# Reading a nanobody interface, mutation by mutation

The target was a bacterial DUF4926 domain-containing protein.

Target sequence: MRSQVSFTLFDVVTLKVDIPEEKLLRGMQGVVIDIYETPEKAYEVEFCDDEGKTISQLALLPDQVG

Starting nanobody, numbered sequentially rather than by an antibody scheme: QVQLQESGGGLVQAGGSLRLSCAASGRIGKLLAMGWYRQAPGKEREFVATITYRDKIIYADSVKGRFTISRDNAKNTVYLQMNSLKPEDTAVYYCAALYLVAISGGPPNFETKDYWGQGTQVTVSS

Folding the sequences together gives this model.
Amino acid sequence: MRSQVSFTLFDVVTLKVDIPEEKLLRGMQGVVIDIYETPEKAYEVEFCDDEGKTISQLALLPDQVG
Amino acid sequence: QVQLQESGGGLVQAGGSLRLSCAASGRIGKLLAMGWYRQAPGKEREFVATITYRDKIIYADSVKGRFTISRDNAKNTVYLQMNSLKPEDTAVYYCAALYLVAISGGPPNFETKDYWGQGTQVTVSS
């Protein structure tokens, strides 16, 4: 079965890996707020608390999100 | 619940200008973007312009250089300045807003949700 291979601006994505230095855990959701094509495909993702405040924001590779 | 109220439409001669406004009221989550779409009689609704909460701006090719979108950071209000209007710009203009909304259960989960205004008529006579 095909998985989703790309995301667009404002897609909600789920972290597929732990990122301890950002206090992010697998399964947390964020929103795509920018898309980079060079030097390689990456997504700027903002992770928010339930009040909409930013927890962390970082660039993630396609295989780190789903 | 969010409501969107457009204003500023009307009748204008070709070459003229109009400024549309749209105010979002209510609270549901984080406002990600506001924008404008339009629908002429017998046609599908088409994208016009959007501005994001980080001030990224995207225009449809048909309006670039003639229309300018802007927002008021404090008021959840978006504006569309329409210059050099042409008869083919005649349409009902709809404001749209995209929100990130938390959904209940476990760790914070989110979805996006669209809201639409009722539309404002713009008529450009030749």
């Amino acid at each position: 079965m095909r998985s989703q291979v790309s995301f667009t601006l404002f897609d909600v994505v789920t972290l597929k890996v732990d990122i301890p230095e950002e206090k992010l855990l697998r399964g947390m959701q964020g929103v795509v707020i920018d898309i980079y094509e060079t030097p390689e495909k990456a997504y700027e993702v903002e992770f928010c608390d339930d009040e909409g405040k930013t927890i962390s924001q970082l660039a993630l590779l396609p295989d780190q999100v789903g | 619940q969010v409501q969107l109220q457009e204003s500023g439409g009307g009748l204008v001669q070709a070459g003229g200008s109009l400024r549309l406004s749209c105010a979002a009221s209510g609270r549901i989550g984080k406002l990600l973007a506001m924008g404008w779409y339009r629908q002429a009689p017998g046609k599908e609704r088409e994208f016009v312009a959007t501005i994001t909460y980080r001030d990224k701006i995207i225009y449809a090719d048909s309006v670039k250089g003639r229309f300018t979108i802007s927002r008021d950071n404090a008021k959840n209000t978006v504006y569309l300045q329409m210059n050099s209007l042409k008869p083919e710009d005649t349409a009902v203009y709809y404001c749209a807003a995209l929100y990130l909304v938390a959904i209940s259960g476990g760790p914070p989960n989110f979805e996006t949700k669209d809201y639409w205004g009722q539309g404002t008529q713009v008529t450009v006579s030749s």

All structures and binding outcomes here were computed predictions, not measurements.

## Trial 1: L32Y

Predicted binding after L32Y was weaker than for the starting design. In the binder's CDR1, L32 had rested against target F10. Tyrosine kept that contact, reached target V31 and hydrogen-bonded to target E46. Other contacts appeared too, but binder F110 lost its packing against target V12 and C48, and binder A102 left target D50. The larger ring may have gained its local contacts at the expense of CDR3.

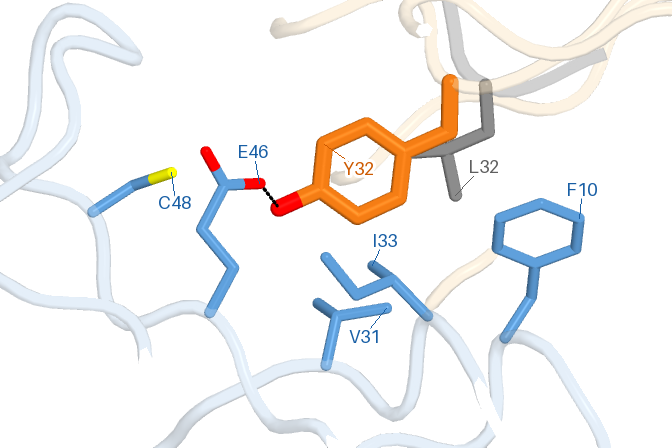
L32Y near target F10, V31 and E46, with the old side chain gray, the new one orange and target residues blue. The close-ups each come from a single predicted structure, whose polar contacts are dashed; a bond that most other predictions lack is treated as absent in the text.

## Trial 2: Y53I and F110Y

The Y53I/F110Y variant showed poorer predicted binding than the start. In CDR2, Y53 had lain against target I33 and hydrogen-bonded to target E46, whereas isoleucine, lacking a hydroxyl, only grazed I33. In CDR3, Y110 kept the phenylalanine's contacts and added hydrogen bonds to the backbone of target C48 and D49. Losing the Y53 interactions was a plausible cost, but this trial could not separate the mutations.

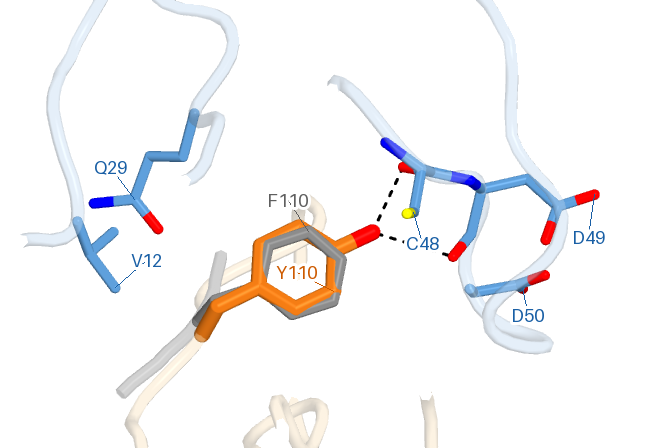
F110Y beside target V12, Q29, C48 and D49.

## Trial 3: L100V and F110M

Carrying L100V and F110M, the binder underperformed the starting design in modelled binding. In CDR3, L100 had reached target V31, while the shorter valine found no lasting partner. M110 spread over target Q29, G30, V31 and C48, but gave up target V12 and the hydrogen bond from its own backbone to Q29. Either mutation could have loosened the loop's hold on these strands.

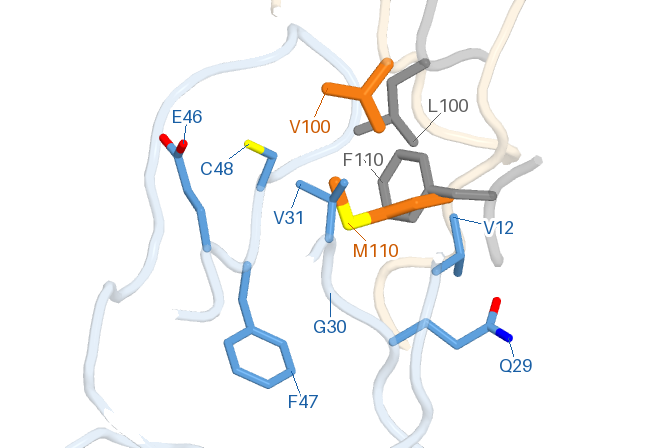
L100V and F110M among target V12, Q29, G30, V31 and C48.

## Trial 4: F110Y

Computed binding strength for F110Y alone was lower than for the start. The ring still met target V12 and C48, the bond to target Q29 survived, and the new hydrogen bonds to the backbone of target C48 and D49 formed again. The contacts did not explain the loss. One possibility was that stripping water from the hydroxyl cost more than its bonds repaid.

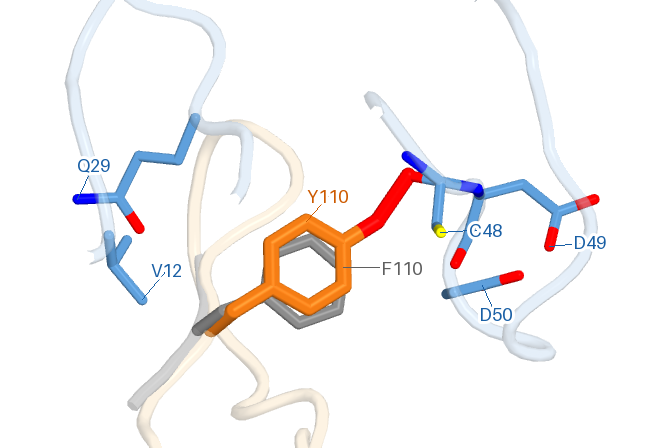
F110Y with target V12, Q29, C48, D49 and D50.

## Trial 5: Y53F, R54P and L100I

The Y53F/R54P/L100I mutant looked like a large step backward in the predictions. Binder Y53 and R54 had both touched target I33, and binder L100 had touched target V31, but the variant could not be placed reliably on the target. Phenylalanine lacked the hydroxyl for bonding to target E46, and proline may have distorted CDR2, though no single mutation could be blamed.

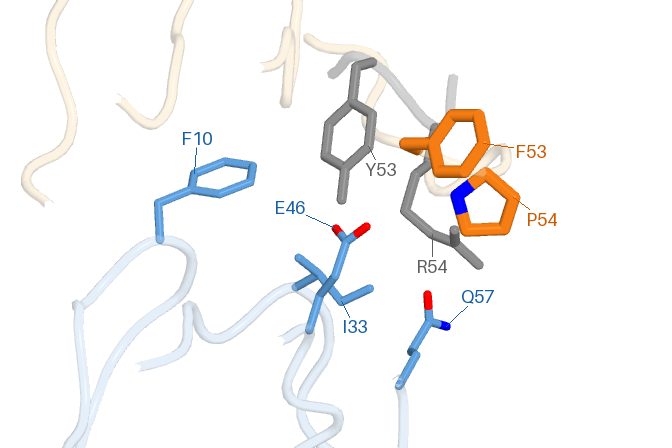
Y53F and R54P near target F10, I33, E46 and Q57.

## Trial 6: F110V

The modelled interaction with the target suffered after F110V. Valine touched target V12 and Q29 and preserved the backbone hydrogen bond, but no longer reached target C48. New contacts from CDR1 and CDR2 did not compensate. With tyrosine and methionine also appearing in poorer variants, this site seemed to prefer a plain aromatic ring.

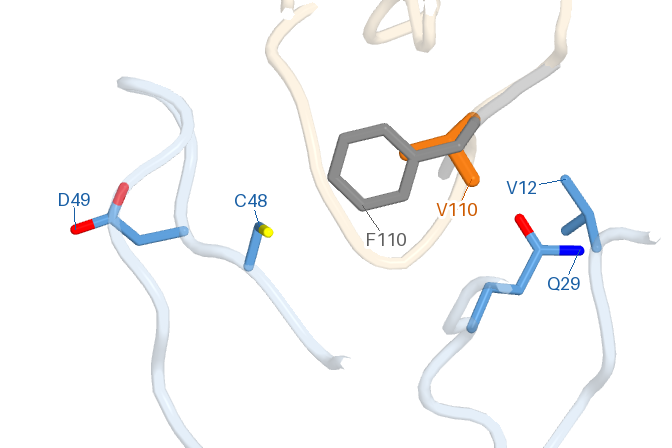
F110V beside target V12, Q29, C48 and D49.

## Trial 7: L98D and A102L

Binding after L98D and A102L was predicted to be much weaker. These CDR3 positions had contacted target F10 and D50, respectively, and the variant had no dependable bound arrangement. A charge beside the F10 ring and a bulky hydrocarbon beside acidic D50 were both possible mismatches.

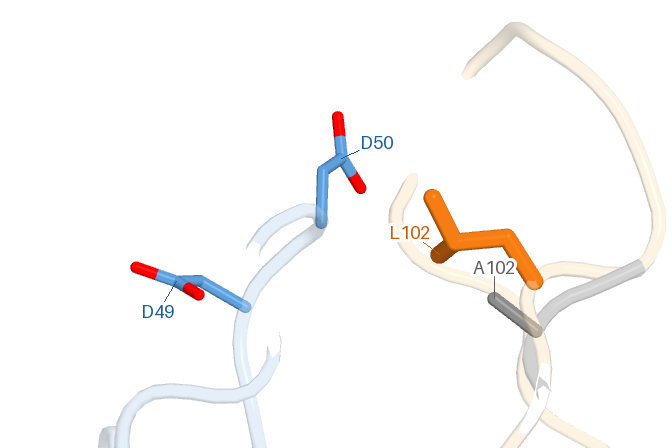
A102L near target D49 and D50.

## Trial 8: T52F

The T52F variant showed poorer computed binding, so the start remained the best design so far. T52 in CDR2 had shared target F10 with binder L32, A33 and L98. A phenylalanine may have overcrowded that cluster, although the variant's placement was too uncertain to confirm it.

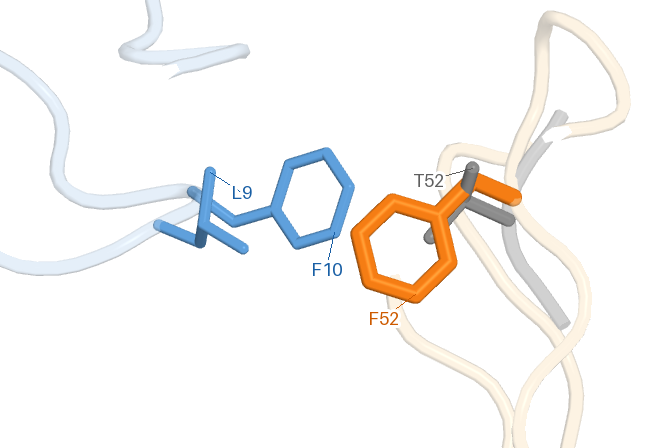
T52F next to target L9 and F10.

## Trial 9: P108N and N109T

With P108N and N109T, the binder outperformed the start in predicted binding. In CDR3, P108 had only brushed target Q29. N108 lay against target M28, made a backbone-to-backbone hydrogen bond with Q29 and bonded to the backbone of target C48. T109, meanwhile, had less contact with Q29 than N109 had.

Proline has no backbone NH to donate, so replacing it may have let the loop pair with the target strand, although neither mutation was tested alone. Both were carried forward.

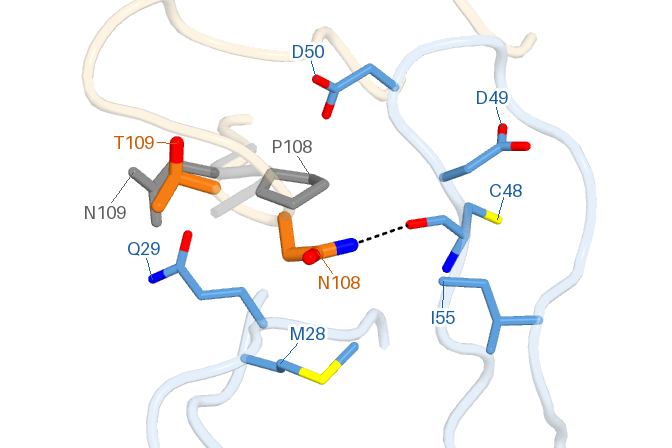
P108N and N109T alongside target M28, Q29 and C48.

## Trial 10: L100F

Expected binding strength for the L100F variant was higher than for the best design so far. Leucine had touched only target V31, whereas phenylalanine covered target V12, G30, V31 and C48. Binder L32 also reached V31, and binder F110 reached target D49. Some polar contacts disappeared, including the salt bridge from binder K56 to target D34. Fuller coverage of the nonpolar patch apparently outweighed them, and L100F was kept.

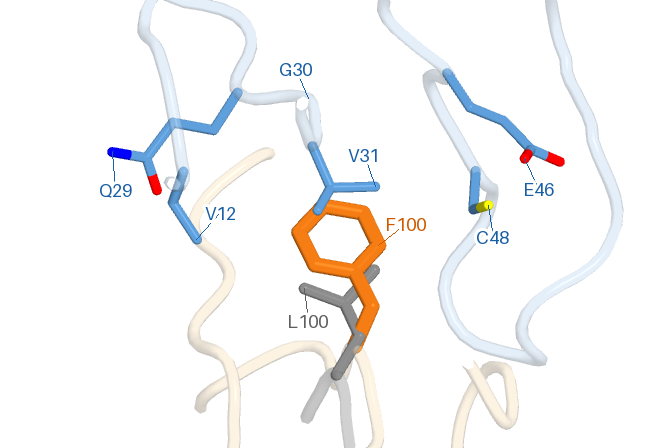
L100F against target V12, G30, V31 and C48.

## Trial 11: F100L and A102P

In the predictions, the F100L/A102P mutant looked like a major setback. Position 100 again touched only target V31, and P102 made just a glancing contact with target D50, where alanine had sat closely. Undoing the previous gain probably explained part of the drop. Its size suggested that proline added a cost, perhaps by constraining CDR3.

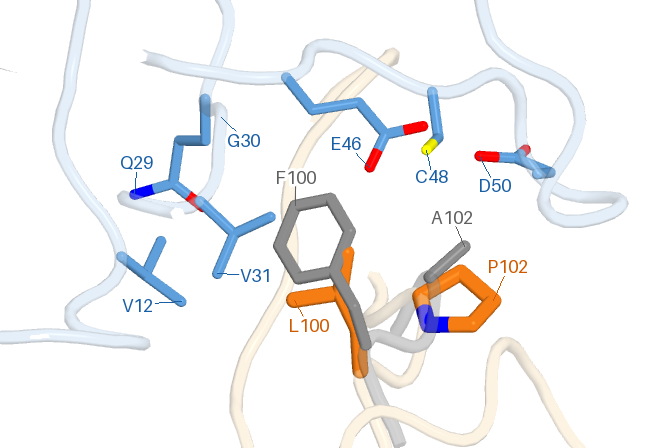
F100L and A102P near target V12, V31, C48 and D50.

## Trial 12: L32M

The computed interaction between the target and the L32M variant suffered. Methionine touched target F10 and V31 just as leucine had, so the contacts offered no explanation. Given the earlier tyrosine result, compact, branched leucine may simply have fitted better than longer side chains.

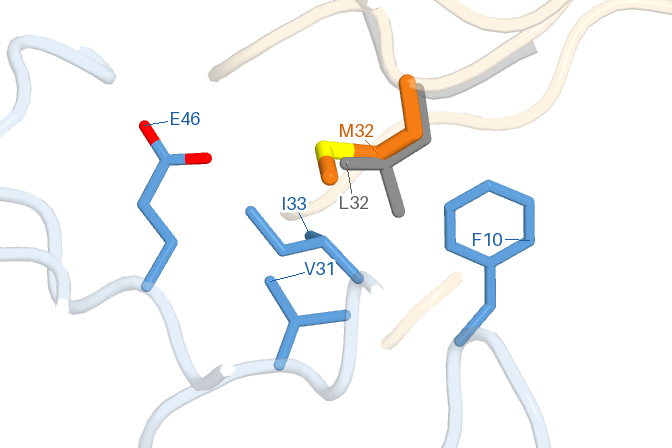
L32M beside target F10, V31, I33 and E46.

## Trial 13: K56R, F100D and E111A

Predicted binding after K56R, F100D and E111A was far weaker, and no trustworthy complex emerged. Binder K56 and E111 had only skimmed target L9 and V12, respectively, while F100 had covered the nonpolar patch. Placing a carboxylate there was the likeliest problem, though the trial did not isolate it.

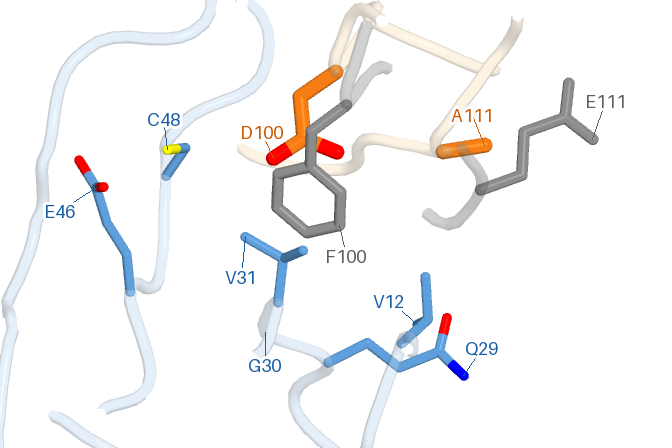
F100D and E111A, laid onto the earlier design's pose, near target V12, G30, V31 and C48.

## Trial 14: F100N

The F100N variant showed much poorer modelled binding. Asparagine made only faint contact with target V12 and V31 and lost target G30 and C48, while binder K30 slipped from target C48 and G52. Even an uncharged polar residue was costly here, supporting the inference that this patch needed a broad hydrophobic partner.

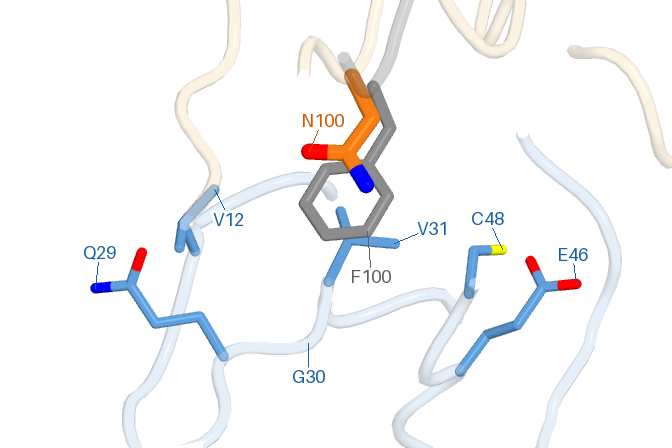
F100N facing target V12, G30, V31 and C48.

## Trial 15: S104E, N108G and T109Q

The binder carrying S104E, N108G and T109Q was predicted to outperform the best design so far. Position 104 had no persistent target contact before or after. G108 gave up target M28 but retained the backbone pairing with target Q29. Where T109 had grazed Q29, Q109 hydrogen-bonded to the backbone of target G27. Binder F110 lost its contact with target D49.

Glutamine's reach or glycine's flexibility may have helped the loop follow the strand, but the credit could not be divided. All three mutations were carried forward.

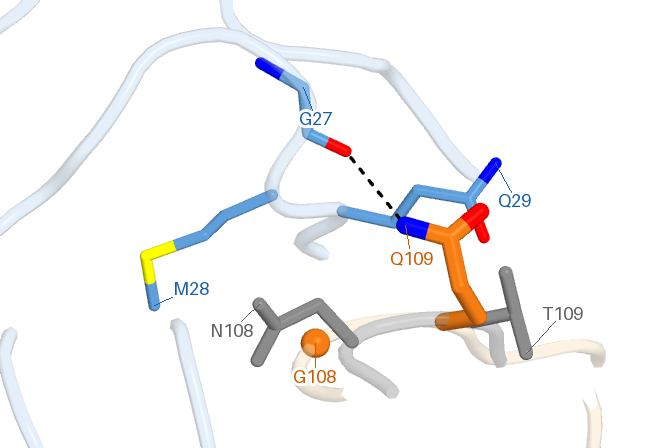
N108G and T109Q along target G27, M28 and Q29.

## Trial 16: L32M and T52M

Computed binding strength for the L32M/T52M variant was far lower than for the best design so far. M32 still touched target F10 and V31, and M52 kept F10 while adding target L9. Binder K30 gained a hydrogen bond to target T54, but binder Y53 lost its bond to target E46. L32M had already been unfavorable in an earlier design, and extra bulk at position 52 may have compounded that by crowding F10.

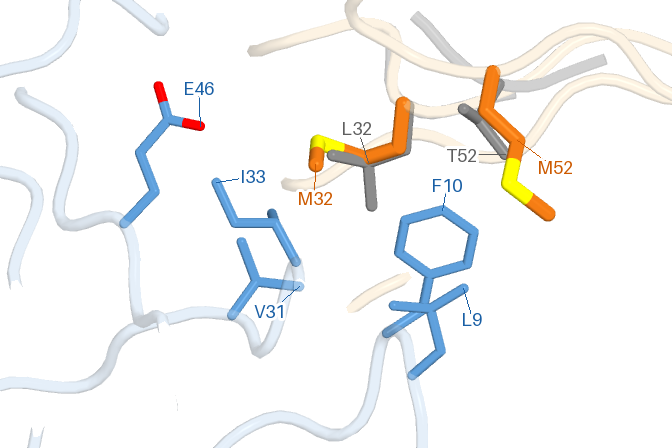
L32M and T52M around target L9, F10, V31 and E46.

## What this target wants from a binder

The best design overall came from trial 15. It carried L100F, S104E, P108G and N109Q relative to the start, was predicted to bind far better, and had a confidently modelled interface.

Final sequence: QVQLQESGGGLVQAGGSLRLSCAASGRIGKLLAMGWYRQAPGKEREFVATITYRDKIIYADSVKGRFTISRDNAKNTVYLQMNSLKPEDTAVYYCAALYFVAIEGGPGQFETKDYWGQGTQVTVSS

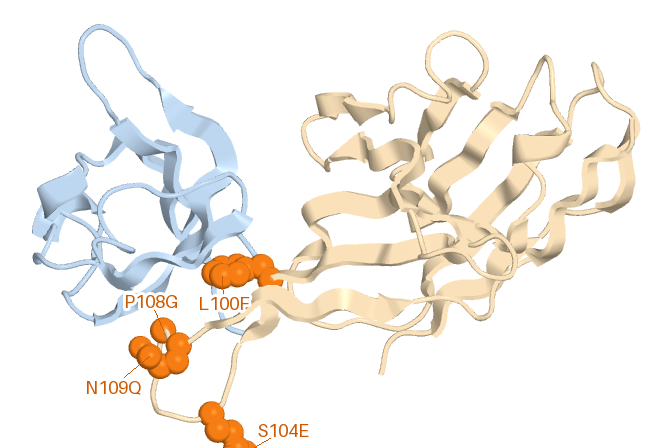
The whole final complex, with the target pale blue, the binder pale orange and side chains that differ from the start as orange spheres.

The predictions favored hydrophobic coverage of the target's strands. The clearest case was phenylalanine at binder position 100, spanning target V12, G30, V31 and C48, with binder F110 alongside on C48. Around target F10, they favored retaining binder L32, L98 and the small T52.

Polar contacts bordered this core. The favored designs had a non-proline residue at binder position 108, pairing its backbone with target Q29, and the best added a bond from binder Q109 to target G27. Target E46 kept a salt bridge with binder K30 and a hydrogen bond with binder Y53, while binder Y53 and R54 covered target I33 and binder A102 met target D50. None of these positions was tested alone.

The predictions disfavored small or polar residues at binder position 100, longer or bulkier ones at 32 and 52, and every replacement tried at 110. Aspartate at 98 and proline at 54 or 102 were suspect, though seen only in combinations. Extra hydrogen bonds did not by themselves make a better design, and the predictions seemed to reward them only where the nonpolar fit was preserved.